# Minibinder substitutions against a Moritella phosphate transport protein

The target was the periplasmic component of an ABC-type phosphate transport system from an unclassified Moritella.

Target sequence: MAEIVVVVNPLGPDELTRIQVKKLYLGQAKKLPNGNLAKIYELPKQSRLHKDFHALVTGRTPAQVNAYWSKNVFTGLGQKPEVISSTQLLRRKIARNKNAIGYLDIAEVDDSVKIIYRP

Starting binder, the initial reference: SLKLKKLTPEEEAAAEAELDDQFERLDPGEAEPFRDPDVRKLFINFLAELNEAFEADDPAAEDAIFAQYYEFIMAEVERVRAQQQ

The predicted pose of the binder on its target:
């Protein structure tokens, strides 16, 4: 059905491991391998793609992800993913920011972004 | 009681750098309790152990480390805040 891929800007890193992506999305890493701060984008938690991404990449349900960030009370400390309303808008934001990372259905990928991890 | 894992100098330095990087972006008032030596020690150990759990890709261990440290860190933060009043 849908194949989820993790994407970055074409000027971003060529590859990240699942653990590296997991760390970014759970606030345990803040930087891309180039040393720059990552701008982390995410789809709304009611989205099927959001649920499937976290199941495959972070091993957590949407509720567990939300609870994790609530306890990151160390609190405003992590770079909580910015929620973007649609895959088309998310792709455009990644295309315009060399430090951006996100996830998409592979059917939504075009040359404006680069696939760096396939769950 | 919380029994802190002994860290290598390399582990401690990496966790301390991460802690400092995270708190550099906070408003000074929010960051101040986290400059206390006892709070910093707990936080450094927390970050080191959490990173180890993430590298092992063990969600249960990740959650357990969070739960184990959270209450102790917050208790020390509250102690420091009370002393500043």
């Amino acid at each position: 059905m849908a194949e989820i891929v993790v994407v970055v800007n074409p000027l971003g890193p060529d590859e990240l491991t699942r653990i590296q992506v997991k760390k970014l999305y759970l606030g345990q890493a803040k930087k891309l391998p180039n040393g720059n701060l990552a701008k982390i984008y995410e789809l709304p938690k009611q989205s099927r793609l959001h649920k499937d991404f976290h199941a495959l990449v972070t091993g957590r349900t949407p509720a567990q992800v939300n609870a994790y960030w609530s306890k990151n009370v160390f609190t405003g400390l992590g770079q909580k993913p910015e929620v973007i309303s649609s895959t088309q808008l998310l792709r455009r934001k990644i295309a315009r920011n060399k430090n951006a990372i996100g996830y998409l259905d592979i059917a939504e990928v075009d040359d404006s972004v680069k696939i760096i991890y396939r769950p | 009681s919380l029994k802190l894992k002994k860290l290598t100098p390399e582990e401690e330095a990496a966790a301390e750098a991460e802690l400092d990087d995270q708190f550099e972006r906070l408003d000074p008032g929010e960051a101040e309790p986290f400059r206390d030596p006892d709070v910093r020690k707990l936080f450094i150990n927390f970050l080191a152990e959490l990173n180890e759990a993430f590298e092992a890709d063990d969600p249960a261990a990740e959650d357990a480390i969070f739960a184990q440290y959270y209450e102790f860190i917050m208790a020390e933060v509250e102690r420091v805040r009370a002393q500043q009043q």

All structures and binding outcomes here were predicted from modelled interfaces, not measured.

## Glu55Pro and Glu62Arg

Predicted affinity decreased when the binder carried Glu55Pro and Glu62Arg. Glu55 had formed a salt bridge with target Lys23, and Glu62 with target Lys22 and Arg60. The mutant could not be placed reliably, perhaps because arginine faced like charges and proline strained the binder's third helix.

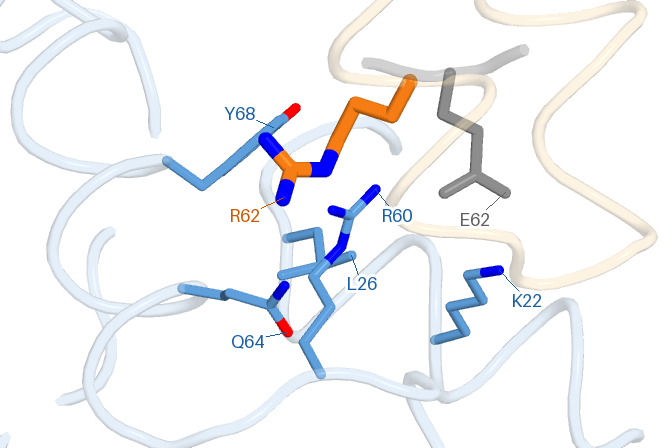
Glu62Arg overlaid on the reference pose, with the old side chain gray, the new one orange, and target residues including Lys22 and Arg60 blue. Each close-up shows one of several predicted models, with close polar atoms joined by dashes; the text counts only contacts that most of the models share.

## Gln22Phe and Phe54Glu

Gln22Phe with Phe54Glu made binding less likely, by the model. Binder Gln22 had rested against target Lys30, and Phe54 among target Lys22, Lys23, Leu26 and Gln28. No dependable pose emerged. Despite the nearby lysines, the site around Phe54 probably favored a ring that could cover their aliphatic stems.

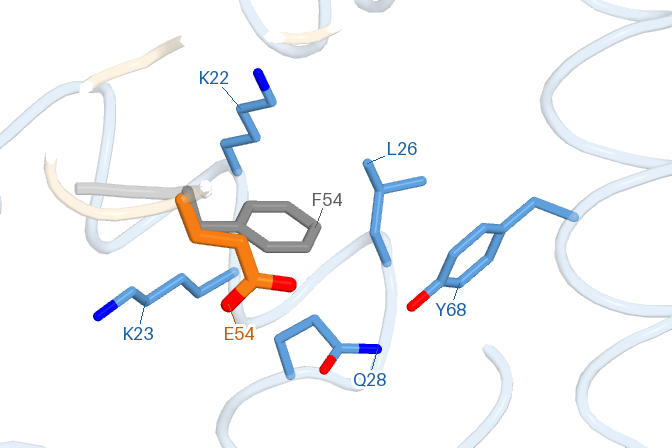
Phe54Glu overlaid on the reference pose beside target Lys22, Lys23, Leu26 and Gln28.

## Phe46Ile and Phe66Leu

The modelled interface improved with Phe46Ile and Phe66Leu, and this mutant became the reference. In the binder's fourth helix, Leu66 kept the packing against target Tyr68 and Lys71 while exchanging target Phe74 for Asn72. Binder positions 46 and 73 also lost touch with target Phe74, so the contacts did not readily explain the gain.

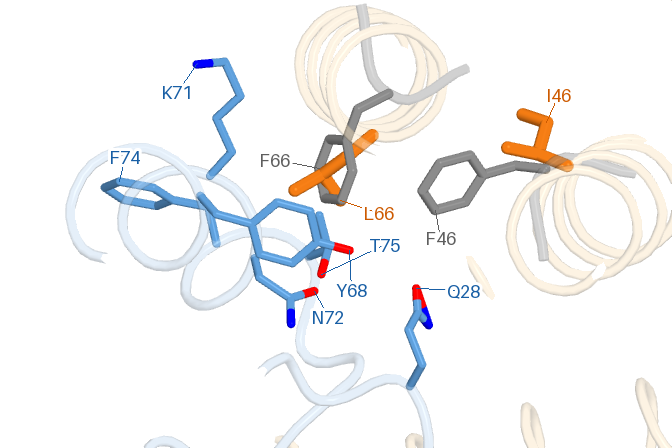
Phe66Leu and Phe46Ile with target Tyr68, Lys71, Asn72 and Phe74.

## Arg25Glu and Leu47Met

Arg25Glu and Leu47Met lowered predicted affinity. Glutamate gave up the packing that Arg25, in a binder loop, had made against target Leu37. Met47 only grazed target Gln28 and Leu77, where leucine had made no lasting contact, and binder Leu66 lost target Asn72. The lost packing may have outweighed what methionine added.

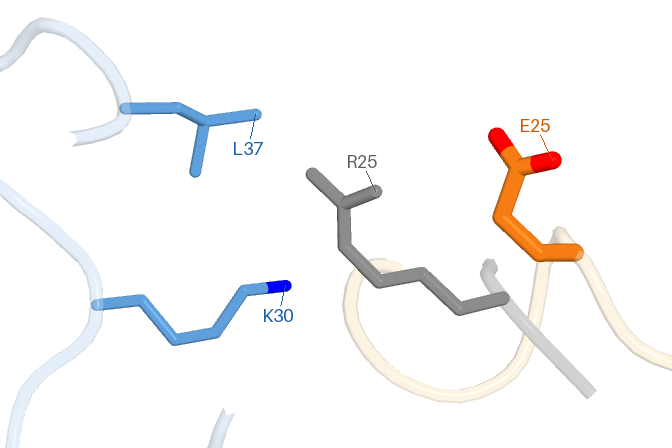
Arg25Glu with target Lys30 and Leu37.

## Leu66Tyr and Tyr70Ala

With Leu66Tyr and Tyr70Ala, the modelled interface deteriorated. Tyr66 traded target Asn72 for Phe74, recovering the contacts of the original phenylalanine. Tyr70 had leaned on target Lys71, whereas alanine merely brushed target Lys71 and Val73. Either the ring restored at 66 or the ring removed at 70 could have been responsible.

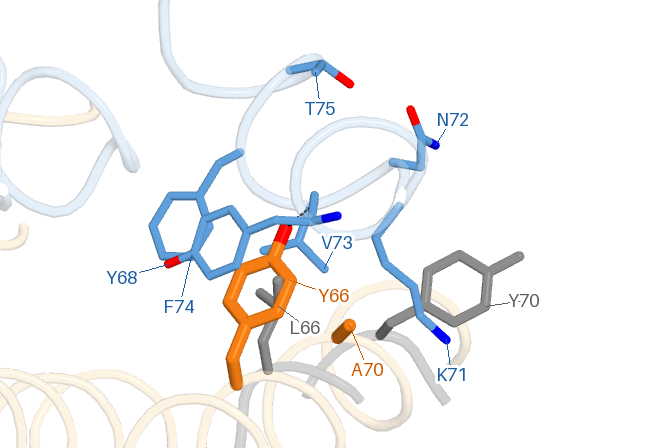
Leu66Tyr and Tyr70Ala with target Tyr68, Lys71, Val73 and Phe74.

## Leu47Gln and Leu50Phe

Leu47Gln and Leu50Phe decreased predicted affinity sharply. Phe50 lay against target Gln28 as leucine had, and Gln47 scarcely reached it, but the binder shifted. Binder Asp21 switched its salt bridge from target Lys31 to Lys30, and hydrogen bonds were lost from binder Asn51 to target Lys23 and from binder Pro59 to target Arg60. Extra bulk at 50 may have forced the movement.

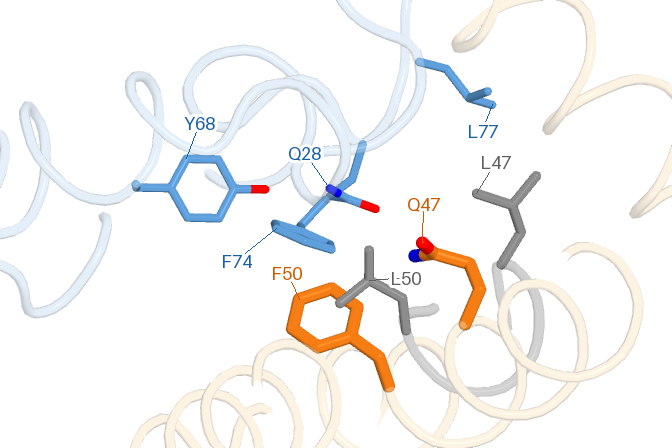
Leu50Phe and Leu47Gln with target Gln28, Tyr68, Phe74 and Leu77.

## Asp57His and Tyr69Phe

The mutant carrying Asp57His and Tyr69Phe was much less likely to bind, by the model. From a binder loop, Asp57 had paired with target Arg18 and Lys22 and touched target Ile19, while Tyr69 had no stable target partner. The new pose was uncertain, but a largely neutral histidine would be a poor replacement in those salt bridges.

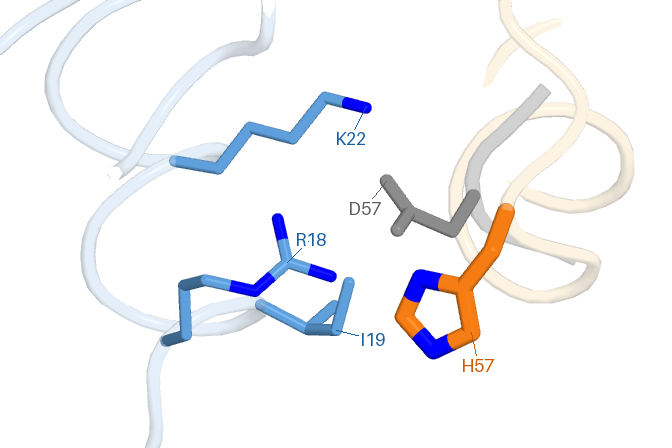
Asp57His overlaid on the reference pose near target Arg18, Ile19 and Lys22.

## Pro59Asp and Leu66Gly

Pro59Asp and Leu66Gly caused a large decrease in predicted affinity, with no reliable pose. Pro59 had shared a backbone hydrogen bond with target Arg60. Glycine at 66 removed the side chain that met target Tyr68, Lys71 and Asn72, and may also have loosened the binder's fourth helix.

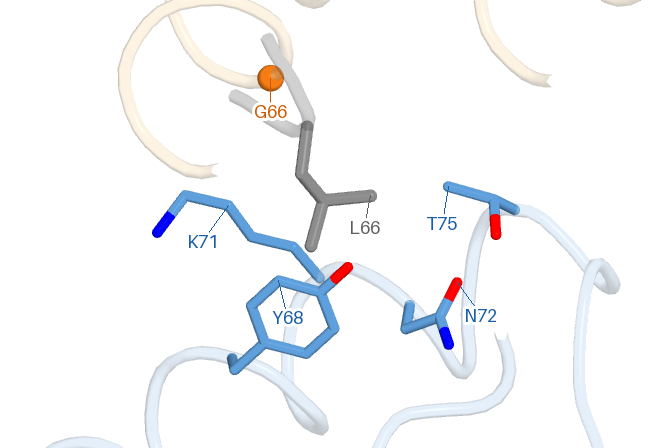
Leu66Gly overlaid on the reference pose with target Tyr68, Lys71 and Asn72.

## Leu47Phe and Tyr69Phe

After Leu47Phe and Tyr69Phe, the modelled interface deteriorated badly. Neither original residue had consistently touched the target, and the mutant could not be positioned with confidence, so contacts offered no explanation. Tyr69Phe had now appeared in two large losses, which cautioned against blaming the earlier one on Asp57His alone.

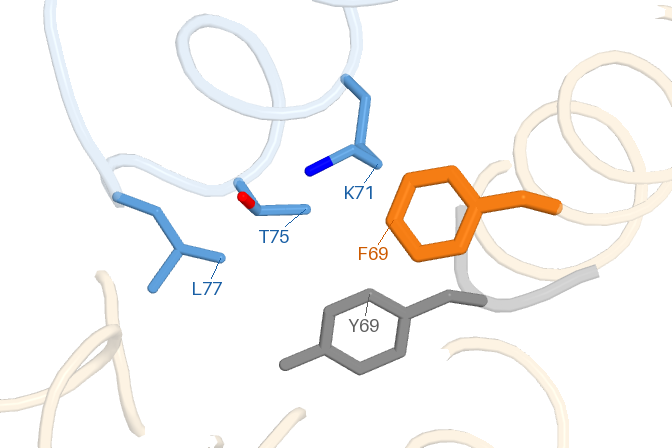
Tyr69Phe with target Lys71, Thr75 and Leu77.

## Gln22Trp and Phe54Leu

Gln22Trp with Phe54Leu made binding far less likely in the model. Trp22 kept the packing on target Lys30, added a backbone hydrogen bond to it, and reached target Phe74 and Leu77. Leu54, however, fell short of target Leu26 and Tyr68. Binder Glu55, Asp57 and Pro59 also lost interactions with target Lys23, Ile19 and Arg60, respectively. The new contacts apparently could not offset this loosening around position 54.

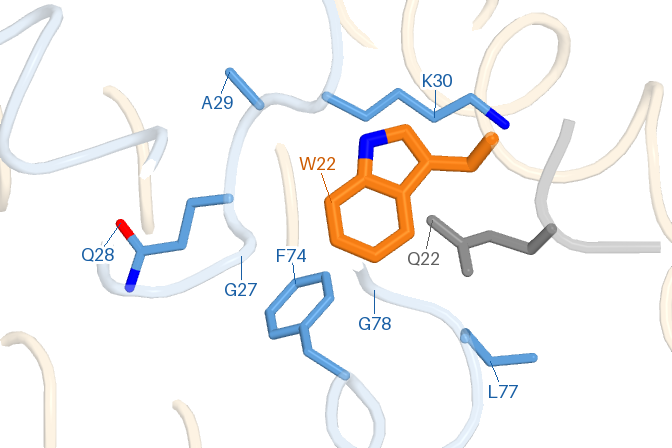
Gln22Trp with target Lys30, Phe74 and Leu77.

## Gln22Glu, Arg25Ala and Asp27Met

Predicted affinity fell with Gln22Glu, Arg25Ala and Asp27Met. Glu22 formed a salt bridge with target Lys30, Ala25 touched that lysine instead of target Leu37, and position 27 still had no lasting contact. The pose moved, so that target Lys23 paired with binder Glu18 in place of Glu55, and binder Phe54 exchanged target Leu26 for Ile19. The new charge pairs seemingly did not repay the disturbance.

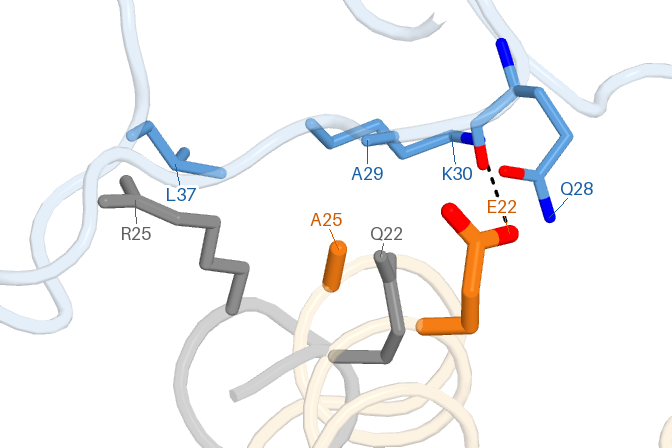
Gln22Glu and Arg25Ala near target Lys30 and Leu37, with the reference binder overlaid on the new pose.

## Arg25Lys and Leu50Ala

The modelled interface deteriorated with Arg25Lys and Leu50Ala. Lys25 preserved the charge and the contact with target Leu37, but Ala50 hardly reached target Gln28. Binder Leu66 lost target Lys71 and Asn72, although binder Tyr70 picked up the latter. Together with the Leu50Phe mutant, this suggested that position 50 suited a medium-sized side chain.

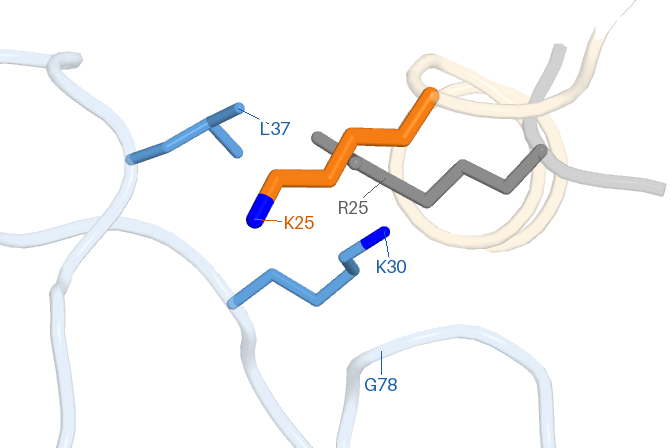
Arg25Lys with target Lys30, Leu37 and Gly78.

## Glu18Phe, Phe43Leu and Ile46Phe

Glu18Phe, Phe43Leu and Ile46Phe increased predicted affinity and were carried into the new reference. None of the replaced residues had held a steady target contact. Now Phe18 lay against target Gln28, while Leu43, the restored Phe46 and binder Leu19 gathered around target Phe74. Binder Met74 also reached target Val73. Better burial of this hydrophobic target loop plausibly explained the joint gain.

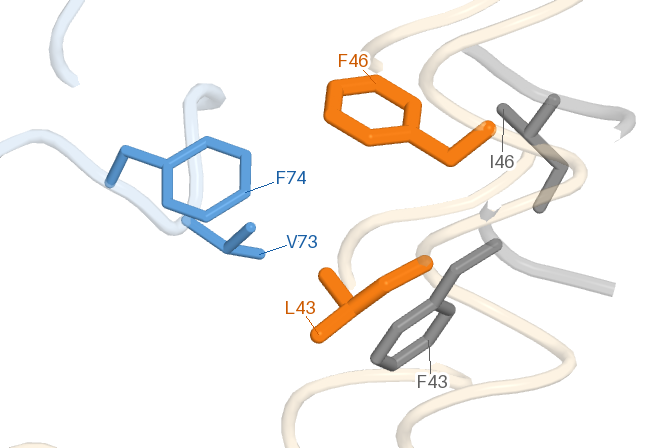
Phe43Leu and Ile46Phe with target Val73 and Phe74.

## Gln22Trp, Phe54Tyr and Glu62Met

Combining Gln22Trp, Phe54Tyr and Glu62Met greatly decreased predicted affinity and left the pose unresolved. Gln22 had packed against target Lys30. Methionine could not replace the salt bridges from Glu62 to target Lys22 and Arg60, and a hydroxyl at 54 may have fitted poorly beside target Leu26 and Tyr68.

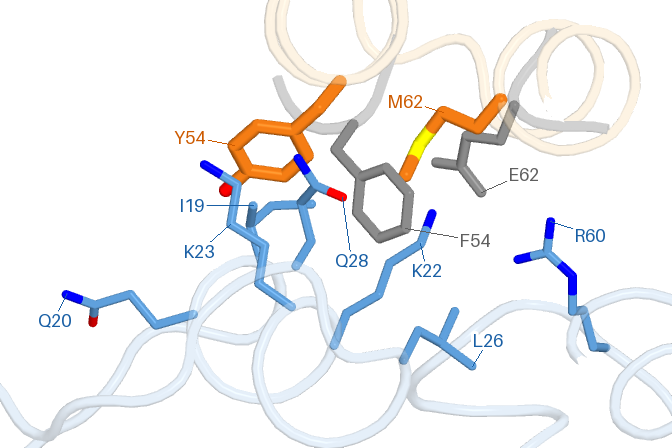
Phe54Tyr and Glu62Met overlaid on the reference pose with target Lys22, Lys23, Leu26 and Arg60.

## Phe34Tyr, Leu47Ser and Phe54Glu

By the model, Phe34Tyr, Leu47Ser and Phe54Glu left the mutant much less likely to bind. In the reference, Phe34 had touched target Leu77, Leu47 had met target Phe74, and Phe54 had filled its site beside target Leu26. Every substitution added polarity, probably weakening that packing, though there was no trustworthy pose to inspect.

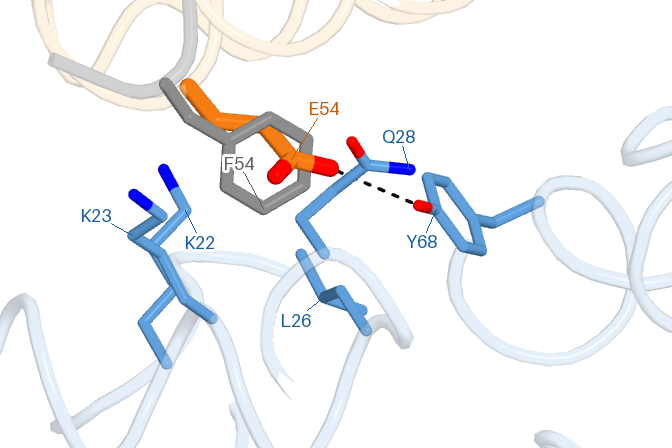
Phe54Glu with target Lys22, Lys23, Leu26, Gln28 and Tyr68.

## Leu47Tyr and Pro59Lys

Leu47Tyr and Pro59Lys improved the modelled interface, and the mutant became the reference. Position 47 left target Phe74 to pack against target Gln28 and make a backbone hydrogen bond with it. Lys59 lay along target Gly59 and Arg60, where proline had made only glancing contact, although this brought like charges close. Binder Phe18 gained target Ala29 and Phe74, and binder Phe46 gained target Val73. The closer fit presumably outweighed any repulsion.

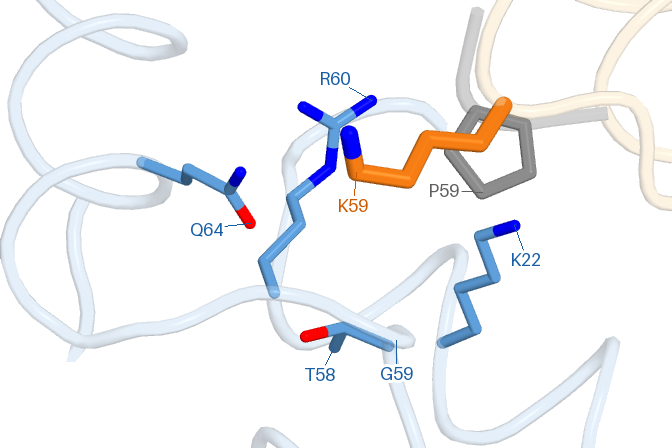
Pro59Lys with target Thr58, Gly59 and Arg60.

## Tyr47His and Phe54Gln

Predicted affinity dropped steeply with Tyr47His and Phe54Gln. Both original rings had contacted target Gln28, with Phe54 also spanning target Lys22, Lys23, Leu26 and Tyr68. The model found no convincing pose. Histidine may have been too short to reproduce the tyrosine's interactions, and glutamine too polar to replace phenylalanine.

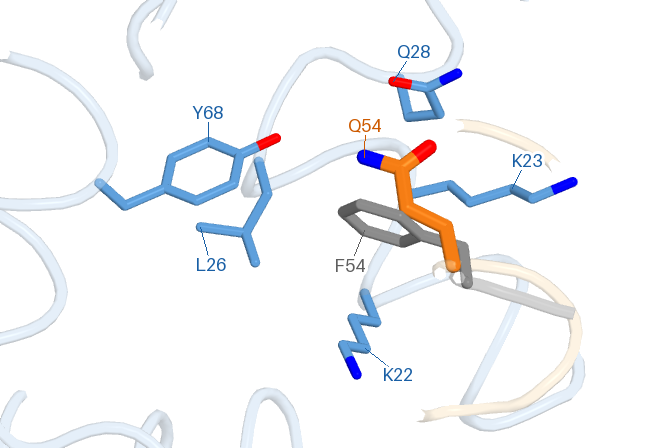
Phe54Gln overlaid on the reference pose among target Lys22, Lys23, Leu26, Gln28 and Tyr68.

## Phe18Leu and Asn51Asp

With Phe18Leu and Asn51Asp, the modelled interface deteriorated markedly. Asp51 turned a hydrogen bond to target Lys23 into a salt bridge. Leu18, though, touched only target Leu77, whereas phenylalanine had covered target Gln28, Ala29, Lys30 and Phe74. Binder Leu19 and Gln22 also lost target Phe74 and Gln79, respectively, suggesting that the ring had helped seat the first helix.

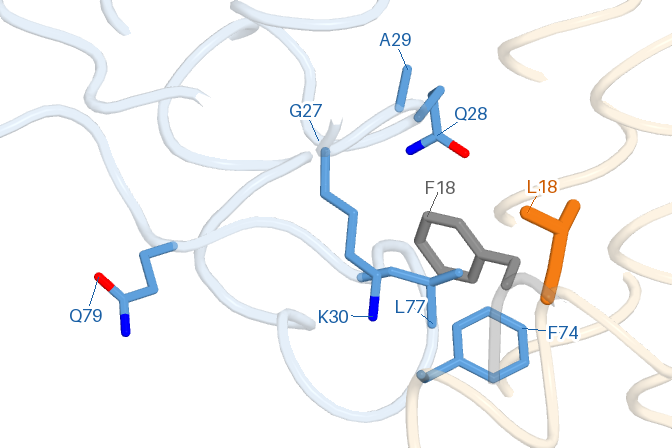
Phe18Leu with target Gln28, Ala29, Lys30, Phe74 and Leu77.

## Phe46Ile, Glu62Thr and Tyr70Gln

Phe46Ile, Glu62Thr and Tyr70Gln strongly decreased predicted affinity, and no secure pose was obtained. Phe46 had packed against target Val73 and Phe74, and Tyr70 against target Lys71 and Val73. Threonine also lacked the charge that paired Glu62 with target Lys22 and Arg60. Since Phe46Ile had earlier been part of an improvement, its companions or its changed surroundings probably mattered here.

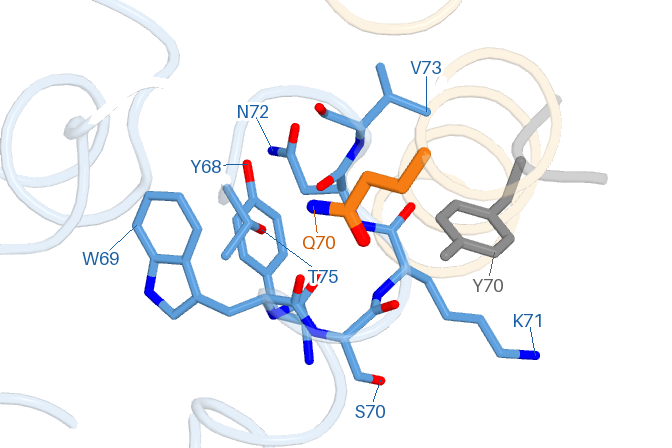
Tyr70Gln overlaid on the reference pose with target Lys71, Asn72 and Val73.

## The best design and what the predictions favored

The highest-ranked design differed from the start by Glu18Phe, Phe43Leu, Leu47Tyr, Pro59Lys and Phe66Leu. Its predicted affinity was far higher, and its interface was modelled with confidence.

Final sequence: SLKLKKLTPEEEAAAEAFLDDQFERLDPGEAEPFRDPDVRKLLINFYAELNEAFEADDKAAEDAILAQYYEFIMAEVERVRAQQQ

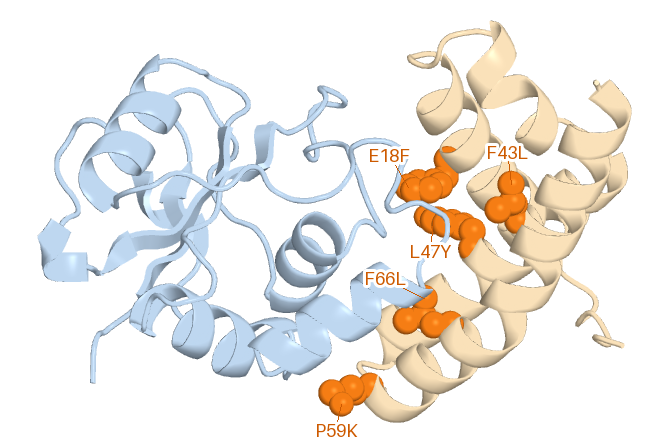
The whole final complex, with the target pale blue, the binder pale orange and side chains that differ from the start as orange spheres.

Because substitutions always came in groups, preferences at single positions remained inferences. The predictions favored hydrophobic cover for the target loop bearing Val73, Phe74 and Leu77, supplied by binder residues including Phe18, Leu19, Phe23, Leu43, Phe46 and Tyr70. They also favored binder Tyr47 and a medium-sized Leu50 against target Gln28, binder Leu66 against target Tyr68, Lys71 and Asn72, and binder Phe54 beside target Leu26. Around this packing, the acidic binder residues Glu55, Asp57, Glu62 and Asp63 matched the basic patch of target Arg18, Lys22, Lys23 and Arg60.

By the model, the changes to avoid in the binder were replacing Phe54, removing the negative charge at 55, 57 or 62, shrinking Phe18, Leu50, Leu66 or Tyr70, enlarging Leu50 or Leu66, and possibly removing the Tyr69 hydroxyl. An added salt bridge did not rescue mutants that had lost established packing.